# Reading an Antibody Interface with a Bacterial AMP-Binding Enzyme

The starting design was an antibody Fv set against a bacterial AMP-binding enzyme. Nothing here was measured; all structures and outcomes were predicted.

Target sequence: MIIRGGENIYPREIEDLLFTHDSVADVSVVGLPHHEWGEIVAAFVQARPGATLTPDDLISHCAGRIASYKIPQVWEFVAKFPQTASGKIQKFALRDHYLSRAGQRLQPDDTDRREA

Starting design: VH: DVQLQESGPSLVKPSQTLSLTCSVTGDSVTSLAWSWIRKFPGNRLEYMGYVKDDGSTYYNPSLKSRISITRDTSKNQYYLDLNSVTTEDTATYYCANLAKGYWGQGTLVTVSA VL: DIVLTQSPATLSVTPGNSVSLSCRASQSVQSFLHWYQQKSHESPRLLIKFASQLHSGIPSRFSGSGSGTDFTLSINSVETEDFGMYFCQQSFREPDTFGGGTKLEIK

Predicted starting complex, target first:
């Protein structure tokens, strides 16, 4: 369960809807931490091979079929999901990977921080 | 209905500490992040900082070590302390919960000798 | 800090006409861009959250679009109560920042 701004959002409801899109091969919906909203809704999407898929395509797919506040704010397209040996998607790994990229400053002077 | 009400002095002398209270009714100050925002003359808005659900704080680096935000969950209030004020701290101060769209009415604080 | 640049600074409109207000971010804020209205002597009022999501109780003549760095607030058929200041705010990277505002005034 994701709690965005005090509103309960269930990832499976969104995942099931997104799975009905012809170009979606796989999807995982997770909560990402946000300083004001508590959590925000993120969808990690694997497109079908050869398909062209944009966030706008998926937002349009959700519109009118789910309450607008449940529509994900973050859309990431992945080639491959982190999975357990049984094939279960590791939602924690998706959150960790995204947060590491979003929070890191990538600059030529990263060596300065290493030396300090 | 949720209401936020700022209270505190309208006039503070330079070098003193500006102290404001936000009283919250209809929701808990432990629900998400509770912020202080100020509007300067000329309509510029500045995000000052927050206290969030787990009690942790964030302060805008522009305020350096002058700012402190605290809360009292038993009174359902949170507070702003801004040290060593100058006339440039003259502004309308708002308490807010941005995610829920809650804002206080704002209180004008003038810093003047 | 992420700078939000709003344009135009002032927009004059005859009631009944439609307008668009621009907010541009100095770096991507993804969809973490929100729009507020502030009338004289009032508190800011949240209109649009996450670029395009209408906040509860806001009239449907308000809409938002954009992502990344370029965002638009649209008001279809402006009404007299719509005059005032409009601000964008980003919540992607701390500290949150606000745009300088667009004043919407009667033509």

Residues were numbered sequentially along each chain. The Fv gathered around the target's loop from His34 to Trp37: light-chain Phe32 lay against His34, heavy-chain Tyr50 against His35, and heavy-chain Leu98 against Glu36. Heavy-chain Ala99 and light-chain His34, Lys49 and Phe50 surrounded target Trp37. The light chain also reached target Arg4, Ile40, Gln73 and Val74. Each round modified the best design so far, called the incumbent.

## 1. Light-chain Ser91 to Asp and Glu94 to Leu

In CDR-L3, Ser91 made a backbone hydrogen bond to target His34, and Glu94 rested on target His35. Once both changes were introduced, the Fv became a tighter predicted binder and the new incumbent.

Asp91 kept the backbone bond, lay against target His34 and Glu36, and hydrogen-bonded to Trp37. Leu94 stayed on target His35, while heavy-chain Tyr47 gained a hydrogen bond to target Glu36. A richer polar network around the loop probably helped, though neither change could be credited alone.

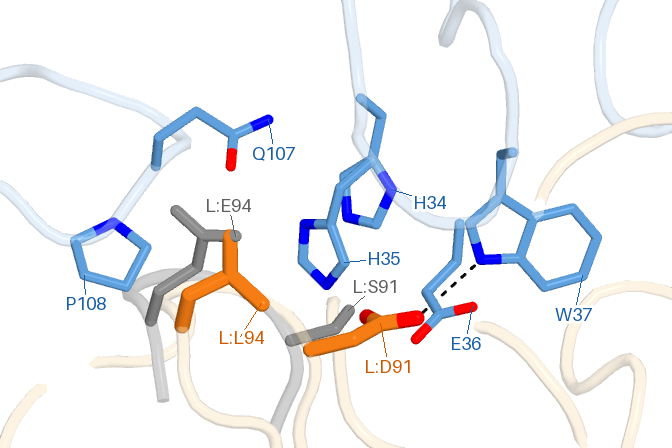
Light-chain Ser91 to Asp and Glu94 to Leu near target His34, His35, Glu36 and Trp37, with old side chains gray, new ones orange and target residues blue. Only one of the repeated predictions is pictured each time, with dashes for its possible hydrogen bonds; only those that persist from model to model count as bonds in the text.

## 2. Heavy-chain Leu32 to Tyr

Leu32, in CDR-H1, sat against target Gly5. For tyrosine, the computed binding verdict was strongly unfavorable.

The ring touched target Gly5 and Gly38, and the residue hydrogen-bonded to the backbone of Gly6. Added contacts did not ensure a better fit. Glycines expose the target's backbone, which may have accommodated a rigid ring poorly.

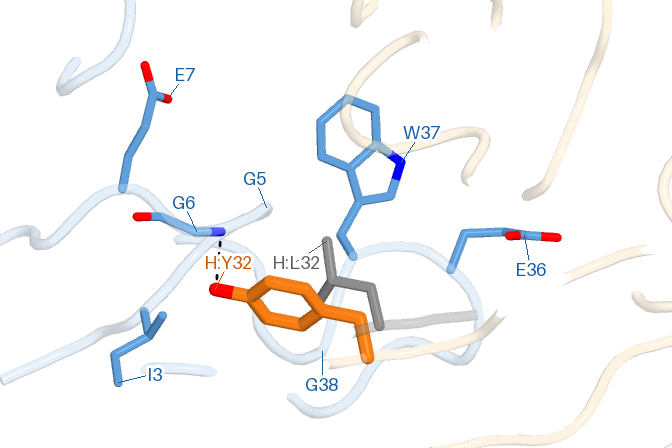
Heavy-chain Leu32 to Tyr near target Gly5, Gly6 and Gly38.

## 3. Heavy-chain Ala99 to Met

Ala99, in CDR-H3, touched target Trp37. With methionine, the modelled association deteriorated sharply.

No reliable pose emerged, so new contacts could not be assigned. Plausibly, a space suited to a methyl group could not hold the longer side chain.

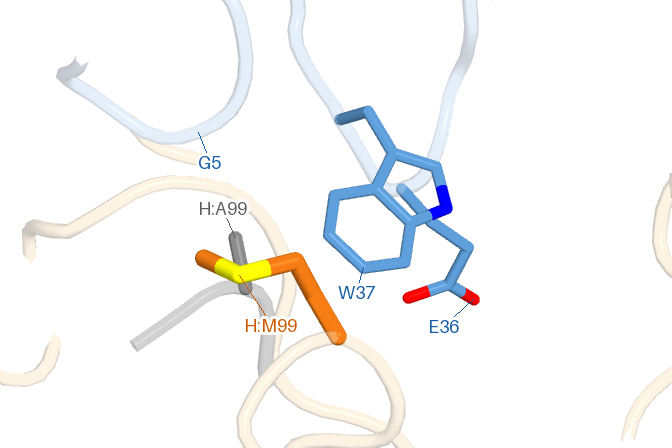
Heavy-chain Ala99 to Met near target Gly5, Glu36 and Trp37.

## 4. Heavy-chain Leu32 to Gly

This change removed the side chain that met target Gly5. Predicted affinity went down, and the incumbent stayed.

Glycine made no lasting contact with the target. Leucine's nonpolar surface had probably been useful, and glycine may also have loosened CDR-H1.

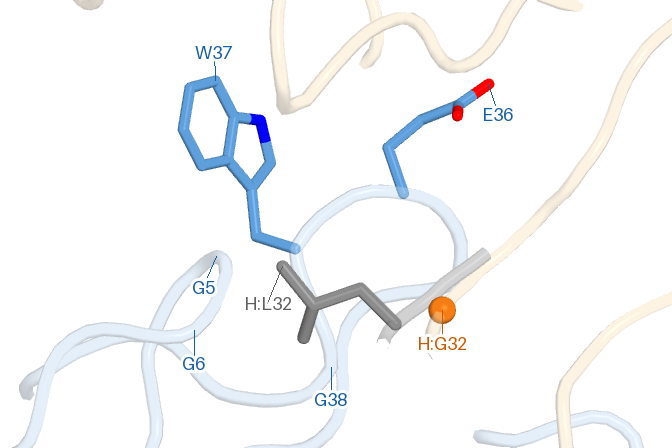
Heavy-chain Leu32 to Gly near target Gly5 and Gly6.

## 5. Light-chain His34 to Trp

Light-chain His34, in CDR-L1, leaned on target Trp37. Tryptophan was predicted to make the Fv bind much worse.

The variant could not be placed with confidence. Its double ring may have overcrowded the residues already enclosing target Trp37.

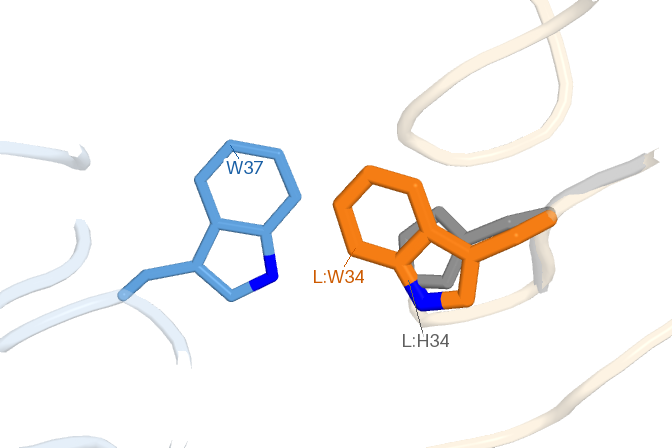
Light-chain His34 to Trp, laid onto the earlier design's pose beside target Trp37.

## 6. Heavy-chain Leu32 to Ile

The leucine against target Gly5 was exchanged for its isomer. After this change, the modelled Fv held on far more loosely than the incumbent.

The pose was too uncertain for contacts to explain why. Isoleucine matches leucine in size but branches nearer the backbone, which suggested that shape mattered here.

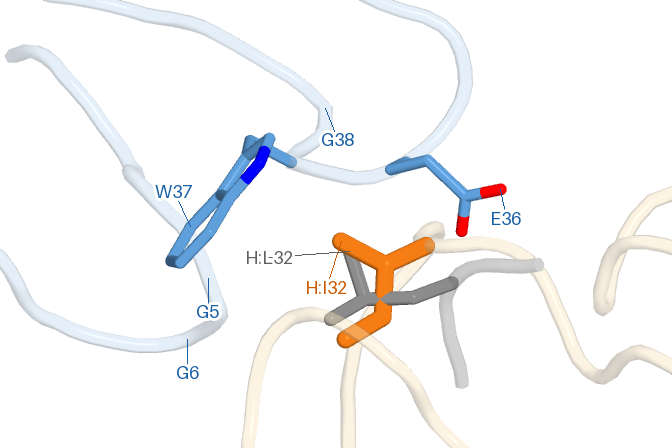
Heavy-chain Leu32 to Ile near target Gly5, Gly6 and Gly38.

## 7. Heavy-chain Leu32 to Phe

A nonpolar ring replaced the leucine touching target Gly5. Once phenylalanine was introduced, the Fv became a much weaker predicted binder.

Phe32 met target His34, His35, Glu36 and Gly38 instead of Gly5. With tyrosine, glycine and isoleucine also disfavored, the position appeared to need leucine's particular shape.

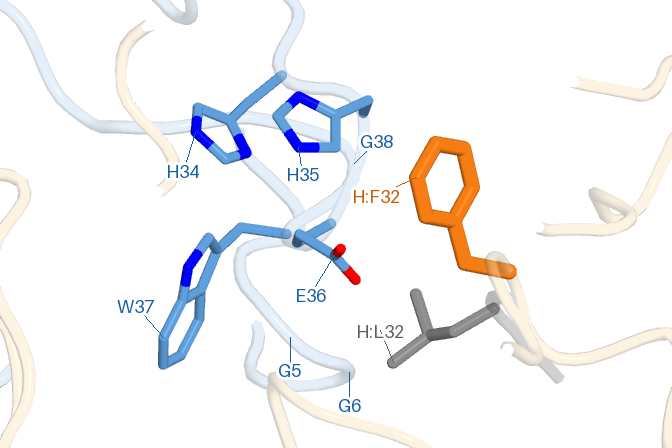
Heavy-chain Leu32 to Phe near target Gly5, His34, His35, Glu36 and Gly38.

## 8. Light-chain Ser31 to Leu

In the incumbent, Ser31 of CDR-L1 only grazed target Gln73. For leucine, the computed binding verdict was favorable, and the change was carried forward.

Leu31 settled against target Gln73. Although glutamine has a polar tip, its methylene groups offer nonpolar surface, which leucine probably covered better than the short serine.

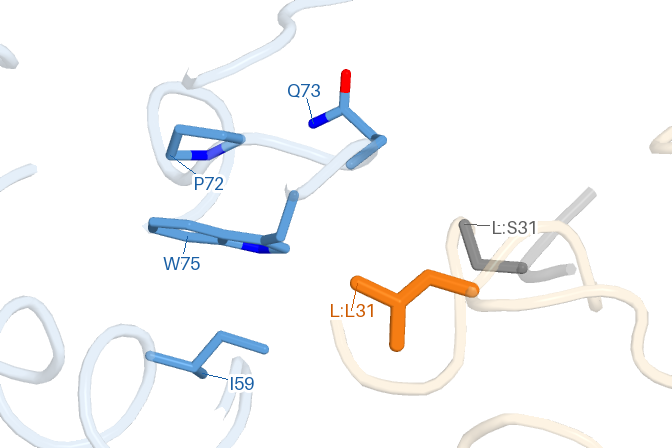
Light-chain Ser31 to Leu near target Ile59, Pro72, Gln73 and Trp75.

## 9. Heavy-chain Gly55 to Asp

Gly55, in CDR-H2, brushed the target's terminal Ala116. With aspartate, the modelled association seemed to hold steady, and the change was not kept.

Asp55 found no stable partner on the target, so its charge presumably stayed in solvent at little cost or benefit.

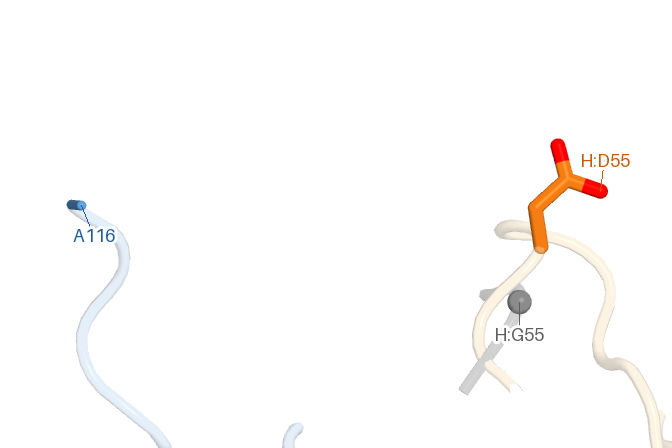
Heavy-chain Gly55 to Asp near target Ala116.

## 10. Light-chain Phe32 to Met

Phe32, in CDR-L1, contacted target His34, Ile40, Gln73 and Val74. Predicted affinity went up with methionine, and this variant became the incumbent.

Met32 kept all those partners except Val74, and the pose shifted. Light-chain Gln30 now lay on target Val74 and hydrogen-bonded to the backbone of Trp75, while light-chain Leu31 reached target Ile59. Light-chain Lys49 no longer sat near the like charge of target Arg4. Some packing was lost, including light-chain Phe50 on target Ile40, but flexible methionine apparently allowed better seating overall.

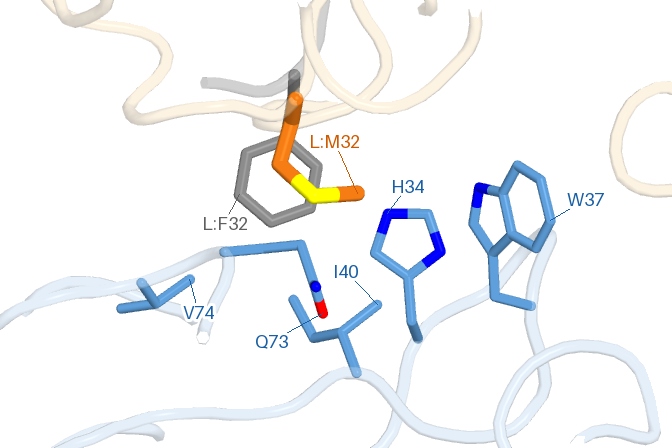
Light-chain Phe32 to Met near target His34, Ile40, Gln73 and Val74.

## 11. Light-chain Gln27 to Ser and Phe92 to Ile

Gln27, in CDR-L1, had no persistent target contact, and Phe92, in CDR-L3, skimmed target Val74 and Tyr98. Together the changes made no real difference to predicted binding, and neither was kept.

Ser27 remained unengaged, and Ile92 skimmed the same residues as phenylalanine. Both positions seemed peripheral.

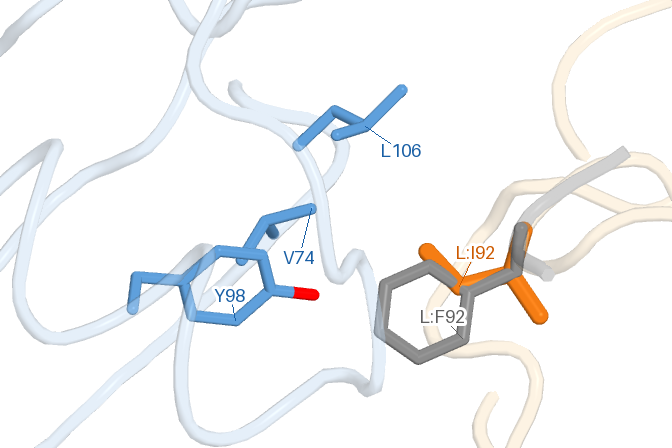
Light-chain Phe92 to Ile near target Val74, Tyr98 and Leu106.

## 12. Heavy-chain Leu98 to Phe and light-chain Leu31 to Ile

Leu98, in CDR-H3, rested on target Glu36. Leu31 touched target Ile59 and Gln73, sharing a backbone-to-backbone hydrogen bond with the latter. After both changes, the Fv was expected to hold on far more loosely than the incumbent.

Phe98 still met Glu36, but heavy-chain Tyr47 and Ala99 lost their packing against it. Ile31 still touched Gln73, without the hydrogen bond or the Ile59 contact. Either disturbance could have been responsible, and a new contact between heavy-chain Ser56 and target Arg113 evidently did not compensate.

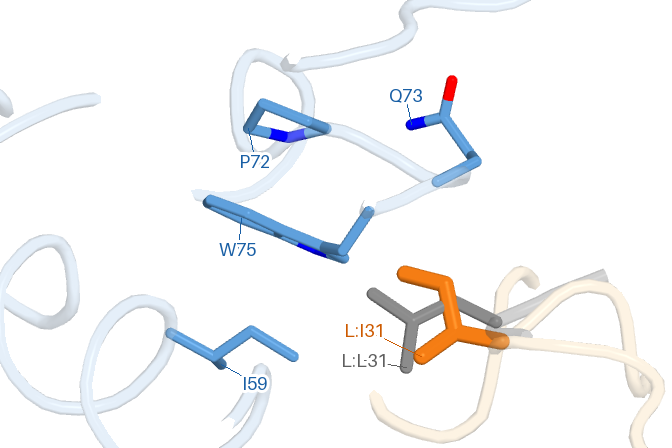
Light-chain Leu31 to Ile near target Ile59 and Gln73.

## 13. Light-chain Gln30 to Gly

Gln30, in CDR-L1, lay on target Val74 and hydrogen-bonded to the backbone of Trp75. Once glycine was introduced, the Fv became a far weaker predicted binder.

The pose moved, leaving Gly30 in only faint contact with target Gln73. Glutamine had probably anchored the loop to the target's strand.

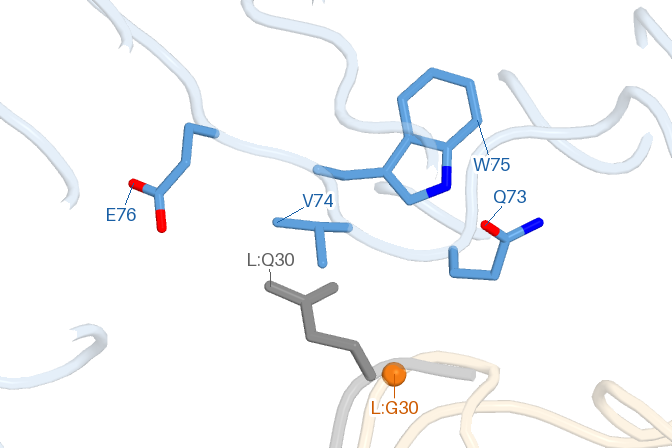
Light-chain Gln30 to Gly near target Gln73, Val74 and Trp75.

## 14. Light-chain Phe92 to Val

Phe92 made only glancing contact with target Val74 and Tyr98. For valine, the computed binding verdict was unfavorable.

Val92 instead brushed target Arg105 and Leu106. Such light contacts explained little, though valine may have been too small to support its surroundings as phenylalanine or isoleucine could.

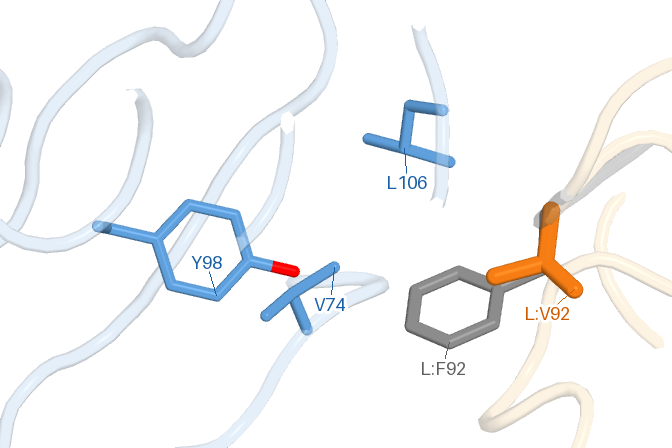
Light-chain Phe92 to Val near target Val74, Tyr98 and Leu106.

## 15. Light-chain Gln30 to Ile and Leu94 to Asp

Gln30 engaged target Val74 and Trp75, while Leu94 lay against target His35 and Leu106. With both changes, the modelled association deteriorated greatly.

No trustworthy pose was found. Isoleucine lacks glutamine's reach and amide, and aspartate would put a charge beside nonpolar Leu106, so either or both may have hurt.

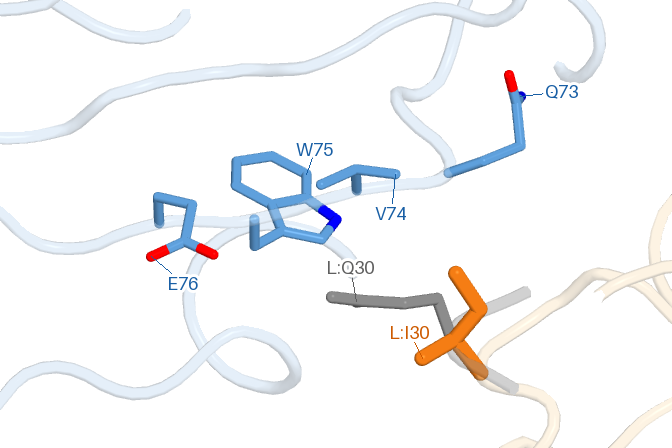
Light-chain Gln30 to Ile near target Val74 and Trp75.

## 16. Light-chain Phe92 to Ile

The phenylalanine skimming target Val74 and Tyr98 became isoleucine, this time alone. Afterward, the modelled Fv held on about as tightly as the incumbent, which was retained.

Ile92 made a backbone hydrogen bond to target Gln104 without evident benefit. As in round 11, a sufficiently large nonpolar side chain seemed adequate.

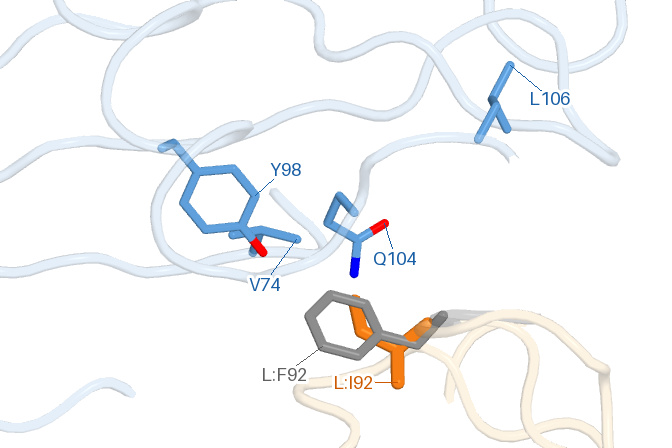
Light-chain Phe92 to Ile near target Val74, Tyr98, Gln104 and Leu106.

## The resulting design and the target's preferences

The best design came from round 10 and was predicted to bind far better than the start, with a confidently modelled interface. It carried light-chain Ser31 to Leu, Phe32 to Met, Ser91 to Asp and Glu94 to Leu.

Final design: VH: DVQLQESGPSLVKPSQTLSLTCSVTGDSVTSLAWSWIRKFPGNRLEYMGYVKDDGSTYYNPSLKSRISITRDTSKNQYYLDLNSVTTEDTATYYCANLAKGYWGQGTLVTVSA VL: DIVLTQSPATLSVTPGNSVSLSCRASQSVQLMLHWYQQKSHESPRLLIKFASQLHSGIPSRFSGSGSGTDFTLSINSVETEDFGMYFCQQDFRLPDTFGGGTKLEIK

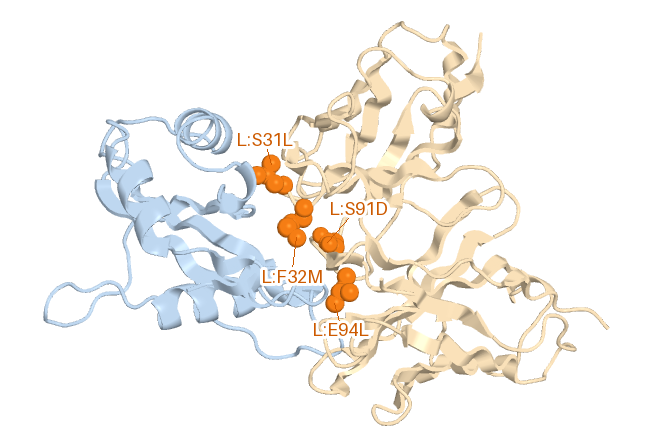
The whole final complex, with the target pale blue, the binder pale orange and side chains differing from the start as orange spheres.

Along the target's loop from His34 to Trp37, the predictions favored light-chain Asp91 and Leu94, introduced together, which paired hydrogen bonding with nonpolar packing. Heavy-chain Tyr47, Tyr50 and Leu98 supported that grip. Beside target Trp37, they favored keeping heavy-chain Ala99 and light-chain His34 over the bulkier replacements tried.

Around target Gln73, Val74 and Trp75, the predictions favored a CDR-L1 with hydrogen-bonding Gln30, nonpolar Leu31 and flexible Met32. Against target Gly5, they preferred heavy-chain Leu32 to aromatic rings, isoleucine or glycine. They also argued against stripping the side chain from light-chain Gln30 or shrinking light-chain Phe92 as far as valine.